# Mutating a minibinder against a clostridial Asp/Glu/hydantoin racemase

The target is an Asp/Glu/hydantoin racemase from Clostridia.

Target sequence: MEKIAVIAGTPIDTQMGAEFLQKKGLETEEFPVSENPVEQTKFQAMPQETKELEMKKIINKIKECGIKKIFVYCNSLSSAVDMEKLSKEENIVIVTPMDAYKKIAVDYNSVGVFAANNQGLAGIERTIVEKNKNCNVIGIGILPVVLDVEAKKQAQDIIADNHLDLAVEFFEKNKVEAIILGCTHFPYFEKELKKCTELEIINPSETMHKILVEY

Starting minibinder: MSYYEHYRRFFRSFNLSEMTEERQNAFSLFKQITFAVIQQYEPDYDSLDEFLNSDVKDEMRDLVEEIGELAGFSDETIEWMKDLVERFFS

Co-folded model of the target and the binder:
């Protein structure tokens, strides 16, 4: 059985990604970039060349374990570091949320996006439009929703308190074809959100898994 | 009141259009720092009041300076971010 390296920003987020793949029957090993949220924030503020060097150190550890595939379970990390460049330079397969967005982009001409914040939304939109110039992206950066997931609020309360049913209605009236959950925290309420709409709800992690196993 | 409702209420009141471009960028970074501080230290305290009256304020002030320097912000902007720390914990 081929073992997959999981990279995210913190041990907790990395464990979430590992658990996702383990439910798919894959063996995993966890390689968080930072020990805690404060160190993750420091990493994000580093110069690009420094971030790249730190990522190469992590990739070398992964190679020493005999692992040939990396699953990056973090939208912000995937935006902060050029993973395609690292994949080529280090001769290792790296699958990221950005790869999922590129694949999703070819199937749709209009999508709704829930993102963690406006910066994350902009990166997702840029990736989609770069692949499909005709795709209309309507997005909402909703940090309060991320805060509620971190607080472990019940999914139905998250939807009610943040008016996600109205947000979904807004997407419906604007004729989007599907709604993308543009944050690895958002699957937490996916089941309840599906009750609010007939629109397809896309978890990019499922697309990432399909890409990963095709290599 | 939860830590994250305190976060939400604090940041809701700011008007970005009244800020310089550098301050808008620093404000965005300050939100990320604040979220990370809550994530990291929240398990150590039993309540928001205990957290707000803790030594975390002093650690966050130092963190804001370190990260502000890494991001290349001016000394004036970093001092403004430190003032935001004081306000968040007040």
């Amino acid at each position: 059985m081929e073992k997959i390296a999981v990279i995210a920003g913190t041990p907790i987020d990395t464990q979430m990604g590992a658990e996702f793949l383990q439910k798919k029957g894959l063996e995993t090993e966890e390689f968080p970039v930072s020990e805690n949220p404060v160190e993750q924030t420091k990493f994000q503020a580093m110069p690009q060349e420094t971030k790249e060097l730190e990522m190469k150190k992590i990739i070398n550890k992964i190679k020493e374990c005999g692992i040939k595939k990396i699953f990056v379970y973090c939208n912000s990390l995937s935006s902060a570091v050029d993973m395609e460049k690292l994949s080529k330079e280090e001769n290792i397969v790296i699958v990221t949320p950005m790869d999922a967005y590129k694949k999703i982009a070819v199937d749709y001409n209009s999508v709704g996006v829930f993102a963690a914040n406006n910066q994350g939304l902009a990166g997702i939109e840029r990736t989609i439009v770069e692949k499909n110039k005709n795709c209309n992206v309507i997005g909402i950066g909703i940090l309060p929703v991320v805060l509620d997931v971190e607080a472990k609020k019940q999914a139905q309360d998250i939807i009610a308190d943040n008016h996600l049913d109205l947000a979904v209605e807004f997407f419906e009236k604007n004729k989007v074809e599907a709604i993308i959950l543009g944050c690895t925290h958002f699957p937490y309420f996916e089941k309840e959100l599906k009750k609010c709409t007939e629109l397809e709800i896309i978890n990019p992690s499922e697309t990432m898994h399909k890409i990963l196993v095709e290599y | 009141m939860s830590y994250y409702e305190h976060y939400r209420r604090f940041f809701r009141s700011f008007n970005l259009s009244e800020m310089t471009e550098e301050r808008q960028n620093a404000f965005s970074l300050f939100k990320q720092i604040t979220f990370a501080v809550i994530q990291q230290y929240e398990p150590d305290y039993d309540s928001l009041d205990e957290f707000l009256n803790s030594d975390v304020k002093d650690e966050m002030r130092d963190l804001v300076e370190e990260i502000g320097e890494l991001a290349g912000f001016s000394d004036e902007t970093i001092e403004w971010m430190k003032d935001l720390v004081e306000r968040f914990f007040s």

All structures and binding changes described here are computational predictions, not experimental observations.

## 1. Q32Y+L63K+E66D+I67V

Computed binding goes down sharply, and the starting design remains the baseline. In that design, Q32 on the binder's helix 2 grazes target T41. On helix 4, L63 rests against target V38 and K42, E66 forms a salt bridge with K42, and I67 lies against T41 and K42.

The variant cannot be placed reliably, so its contacts are unknown. A lysine beside target K42 could be repelled, but no single mutation can be blamed.

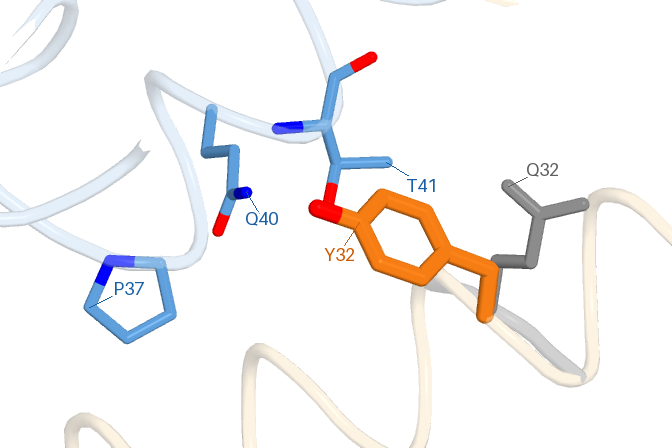
Q32Y near target P37, Q40 and T41, laid onto the earlier design's pose, with the old side chain gray, the new one orange and target residues blue. The close-ups each come from a single predicted structure, whose polar contacts are dashed; the text goes by what most predictions agree on, which may be fewer bonds.

## 2. Y4F+Y7R

This pair is predicted to weaken binding. Both tyrosines sit on binder helix 1, Y4 against target L147, E150 and A151, and Y7 against L143 and L147. Phenylalanine removes a hydroxyl, while arginine brings charge toward the target's leucines. Either could be costly, and the variant's pose is too uncertain to tell.

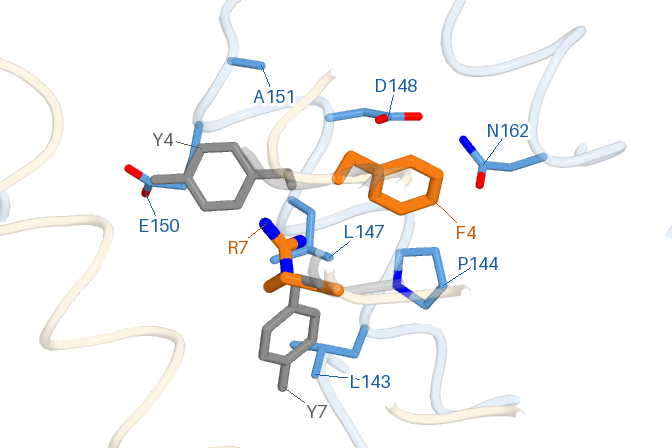
Y4F+Y7R laid onto the earlier design's pose, near target L143, L147, E150 and A151.

## 3. F35Y+A36V+V37I+L70F

The variant comes out behind in the prediction. On the baseline's helix 2, F35 contacts target V146, L147 and E150, A36 sits against P37, and V37 brushes V38. L70, on helix 4, meets target A45. Every replacement is larger, so crowding is plausible, though there is no trustworthy pose to confirm it.

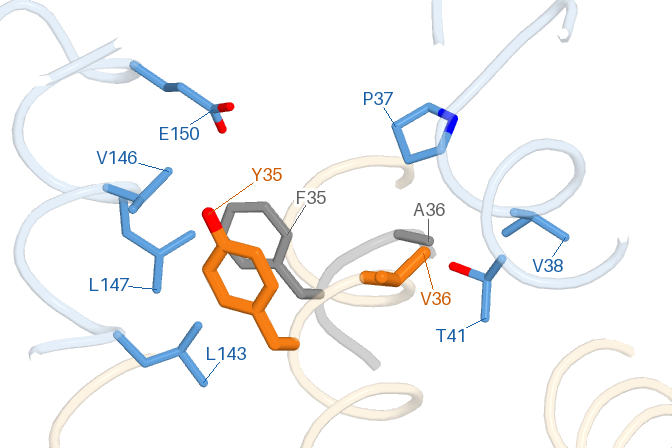
F35Y+A36V with target P37, V38, V146, L147 and E150.

## 4. Y7W+S28Q+Q39Y+Q40W

These mutations are computed to be strongly unfavorable. In the baseline, binder Y7 lies on the target's leucines, and S28 on helix 2 only just reaches target Q119. Farther along that helix, Q39 contacts target P37, while Q40 fits against N36, P37 and V38 and hydrogen-bonds to the V38 backbone.

Tryptophan would probably struggle to reproduce that fit, but the variant's placement is unresolved and any of the mutations may contribute.

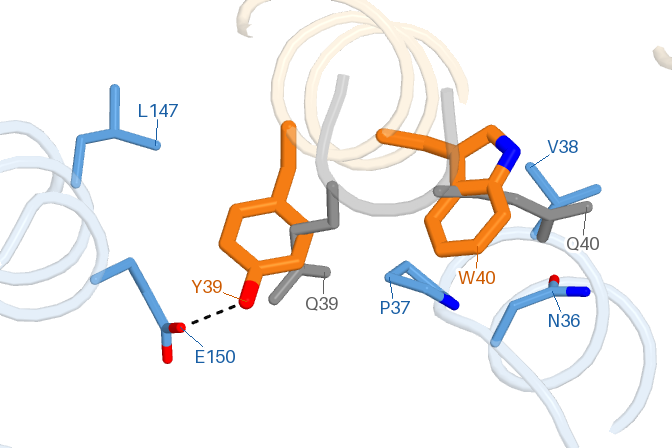
Q40W+Q39Y with target N36, P37, V38 and E150.

## 5. V37I+Q39S+Q40R+L63E

Computed binding falls a long way, and no dependable pose emerges. Binder V37 has little contact to lose. However, serine shortens the side chain resting on target P37, arginine replaces the glutamine bonded to the V38 backbone, and glutamate puts charge where L63 covered V38 and K42. Disturbing the surface around target V38 is a likely explanation.

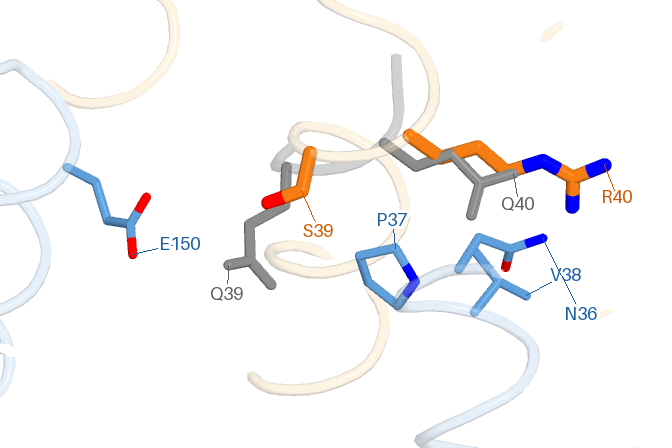
Q40R+Q39S with target N36, P37, V38 and E150.

## 6. F35Y+V37A

Binding is predicted to weaken. Binder Y35 keeps the contact with target L147 but loses those F35 made with V146 and E150. A37 no longer reaches target V38, and binder Y4 loses target A151. The added hydroxyl may unsettle the ring on this largely nonpolar patch, although the smaller residue at 37 could share the cost.

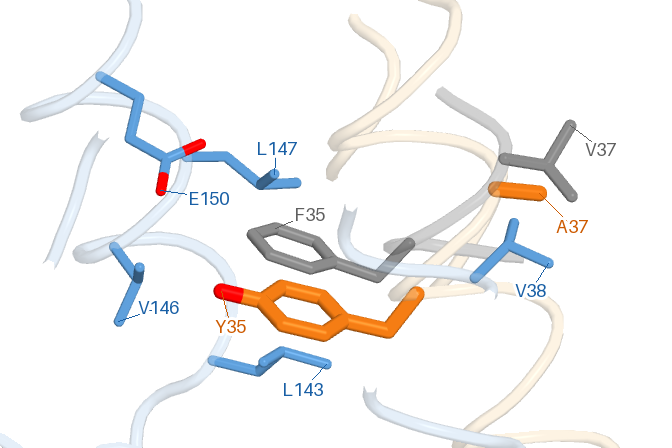
F35Y+V37A with target V38, V146, L147 and E150.

## 7. E66K

This charge reversal is computed to be unfavorable. The salt bridge from binder E66 to target K42 gives way to two positive charges close together, which suggests that position 66 should be acidic.

Contacts also shift elsewhere. Binder Y4 trades target A151 for P144, F35 gains L143, and Q39 gains E150. Binder Y7 loses L147, and R8 loses its salt bridge with target D148.

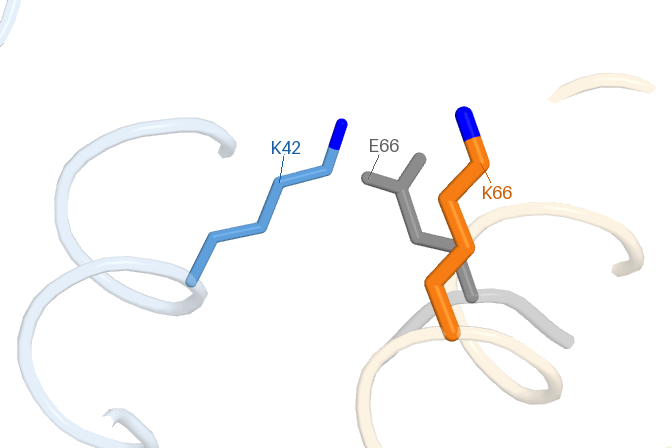
E66K beside target K42.

## 8. V37L+E66Q

Computed binding goes down. Binder L37 skims target V38 much as valine did, while Q66 hydrogen-bonds to target K42 in place of the salt bridge. A neutral partner seems a poorer match for that lysine, though V37L may also matter. Binder Y4, Y7, R8 and F35 shift as in variant 7.

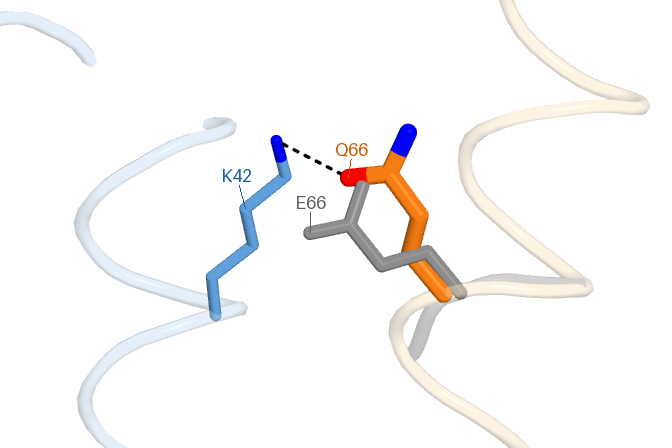
E66Q beside target K42.

## 9. L63I

This mutation is predicted to strengthen binding, and the variant becomes the baseline. Binder I63 keeps the contact with target V38 but releases K42, which binder L70 now touches. Isoleucine preserves the nonpolar character while branching nearer the backbone, perhaps letting helix 4 settle better.

Binder Y4, Y7, R8 and F35 shift as in variants 7 and 8, so those shifts alone do not explain the gain. The salt bridge from R8 to target D148 appears dispensable.

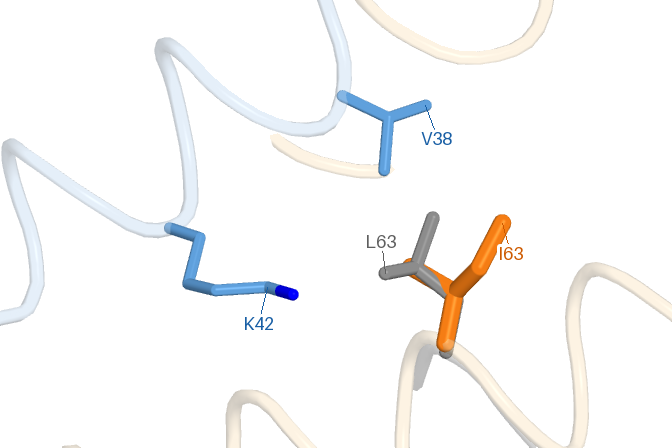
L63I with target V38 and K42.

## 10. I33E

The variant comes out far behind in the prediction. I33, on binder helix 2, has only glancing contact with target T41, whereas E33 presses against it. Closer contact is not necessarily better: the glutamate may be partly buried without a compensating charge, or the isoleucine may be needed to support the binder's own fold.

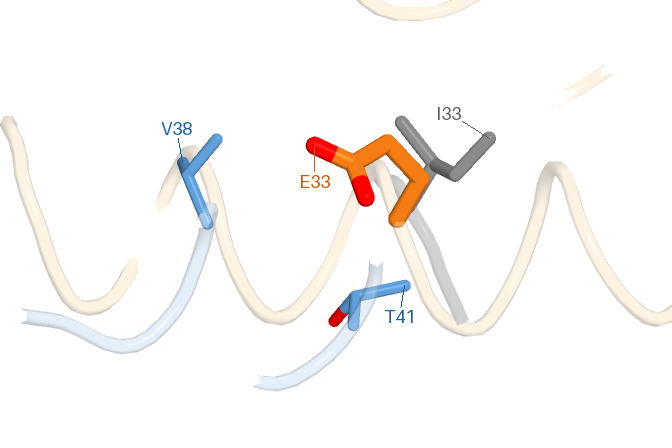
I33E with target V38 and T41.

## 11. L29D+A36I

Computed binding drops steeply. On the baseline's helix 2, L29 lightly touches target T41 and A45, and A36 nestles against P37 and V38. Aspartate puts charge at a nonpolar position, and isoleucine may be too large for the alanine's space. With no credible pose, both explanations remain open.

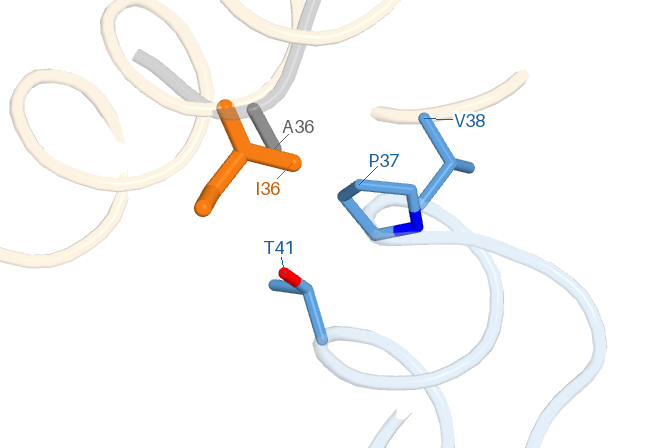
A36I with target P37, V38 and T41.

## 12. Y7M+Q32D+E66D+L70I

Together these are computed to be favorable, and all are carried into the new baseline. Binder M7 gives up the tyrosine's contact with target L143. D32 remains marginally in touch with target T41 and Q119 but no longer reaches Q44. D66 retains the salt bridge to target K42, and I70 contacts K42 and M46 as leucine did.

The contacts do not explain the gain, and no mutation can be credited alone. E66D also appeared in variant 1, a reminder that a poor combination can hide an acceptable mutation.

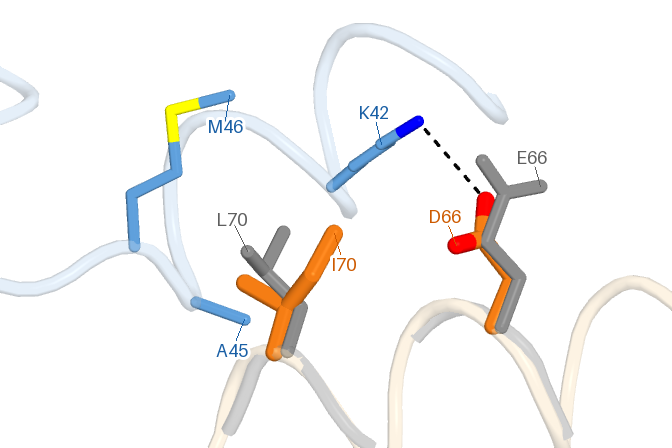
L70I+E66D with target K42, A45 and M46.

## 13. S2N+D58E

Computed binding is essentially unchanged, so the baseline stays. Binder position 2 lies in a loop and position 58 on helix 4. Neither makes lasting contact with the target before or after, consistent with these mild swaps having little effect.

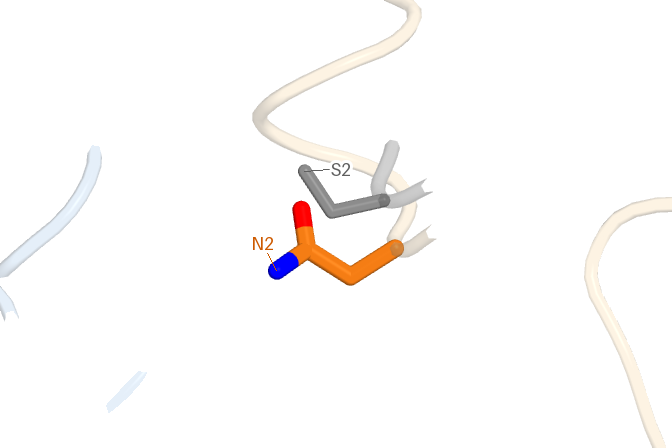
S2N, with no target residue close enough to draw.

## 14. R8K

The variant comes out level in the prediction and is not kept. Binder R8, on helix 1, no longer holds a steady contact with the target in this baseline. Lysine preserves the charge and makes none either.

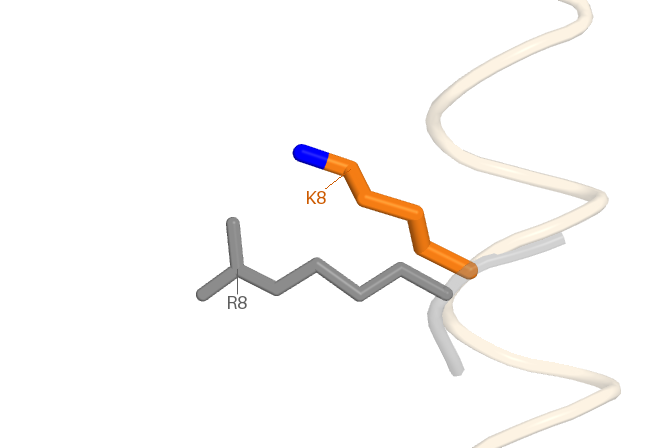
R8K, with no target residue near enough to show.

## 15. Y41F+E42A

Computed binding goes up, and both mutations are kept. Neither Y41 nor E42, on binder helix 2, has a persistent target contact. Afterward, F41 just reaches target V38, while A42 still makes none. Losing the hydroxyl may suit that nonpolar neighbor, and alanine may stabilize the helix, but so slight a contact does not settle the cause.

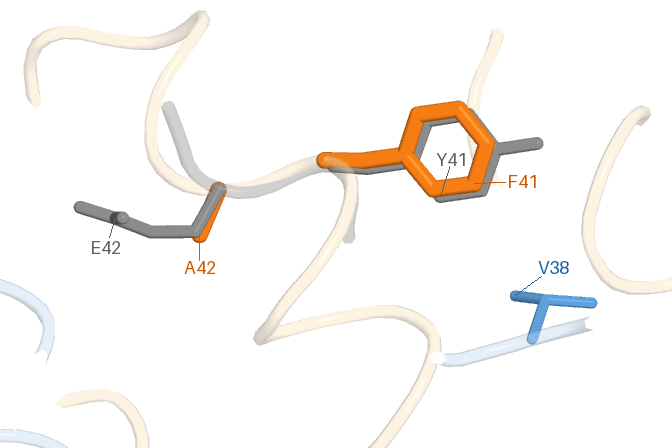
Y41F+E42A near target V38.

## The resulting design

The best design carries Y7M+Q32D+Y41F+E42A+L63I+E66D+L70I. It is predicted to bind far more strongly than the start, with a confidently modelled interface.

Final minibinder: MSYYEHMRRFFRSFNLSEMTEERQNAFSLFKDITFAVIQQFAPDYDSLDEFLNSDVKDEMRDIVEDIGEIAGFSDETIEWMKDLVERFFS

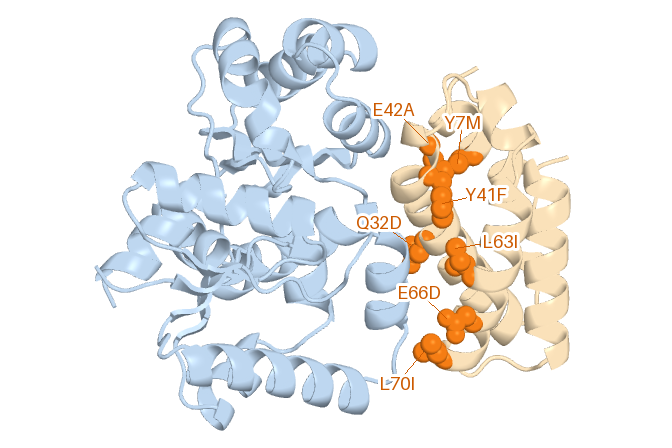
The final complex, with the target pale blue, the binder pale orange and side chains that differ from the start as orange spheres.

## What this target wants

The predictions favor a binder that spans two helical patches of the target. On the patch from P37 to M46, they favor aliphatic side chains from binder helix 4: I63 on V38, I67 on T41 and K42, and I70 on K42 and M46. Binder position 66 is best kept acidic to pair with K42. From helix 2, small A36 fits against target P37 and V38, and Q40 hydrogen-bonds to the V38 backbone.

On the other patch, the favored design uses aromatic rings, with binder F35 on target L143, V146 and L147, and Y4 on P144. Binder Q39 links the patches, touching target P37 and hydrogen-bonding to E150.

The clearest things to avoid, each tested alone, are lysine at binder position 66 and glutamate at 33. Evidence from combinations also cautions against charge at 29 or 63, tyrosine at 35, extra bulk at 36, and replacing the glutamines at 39 and 40.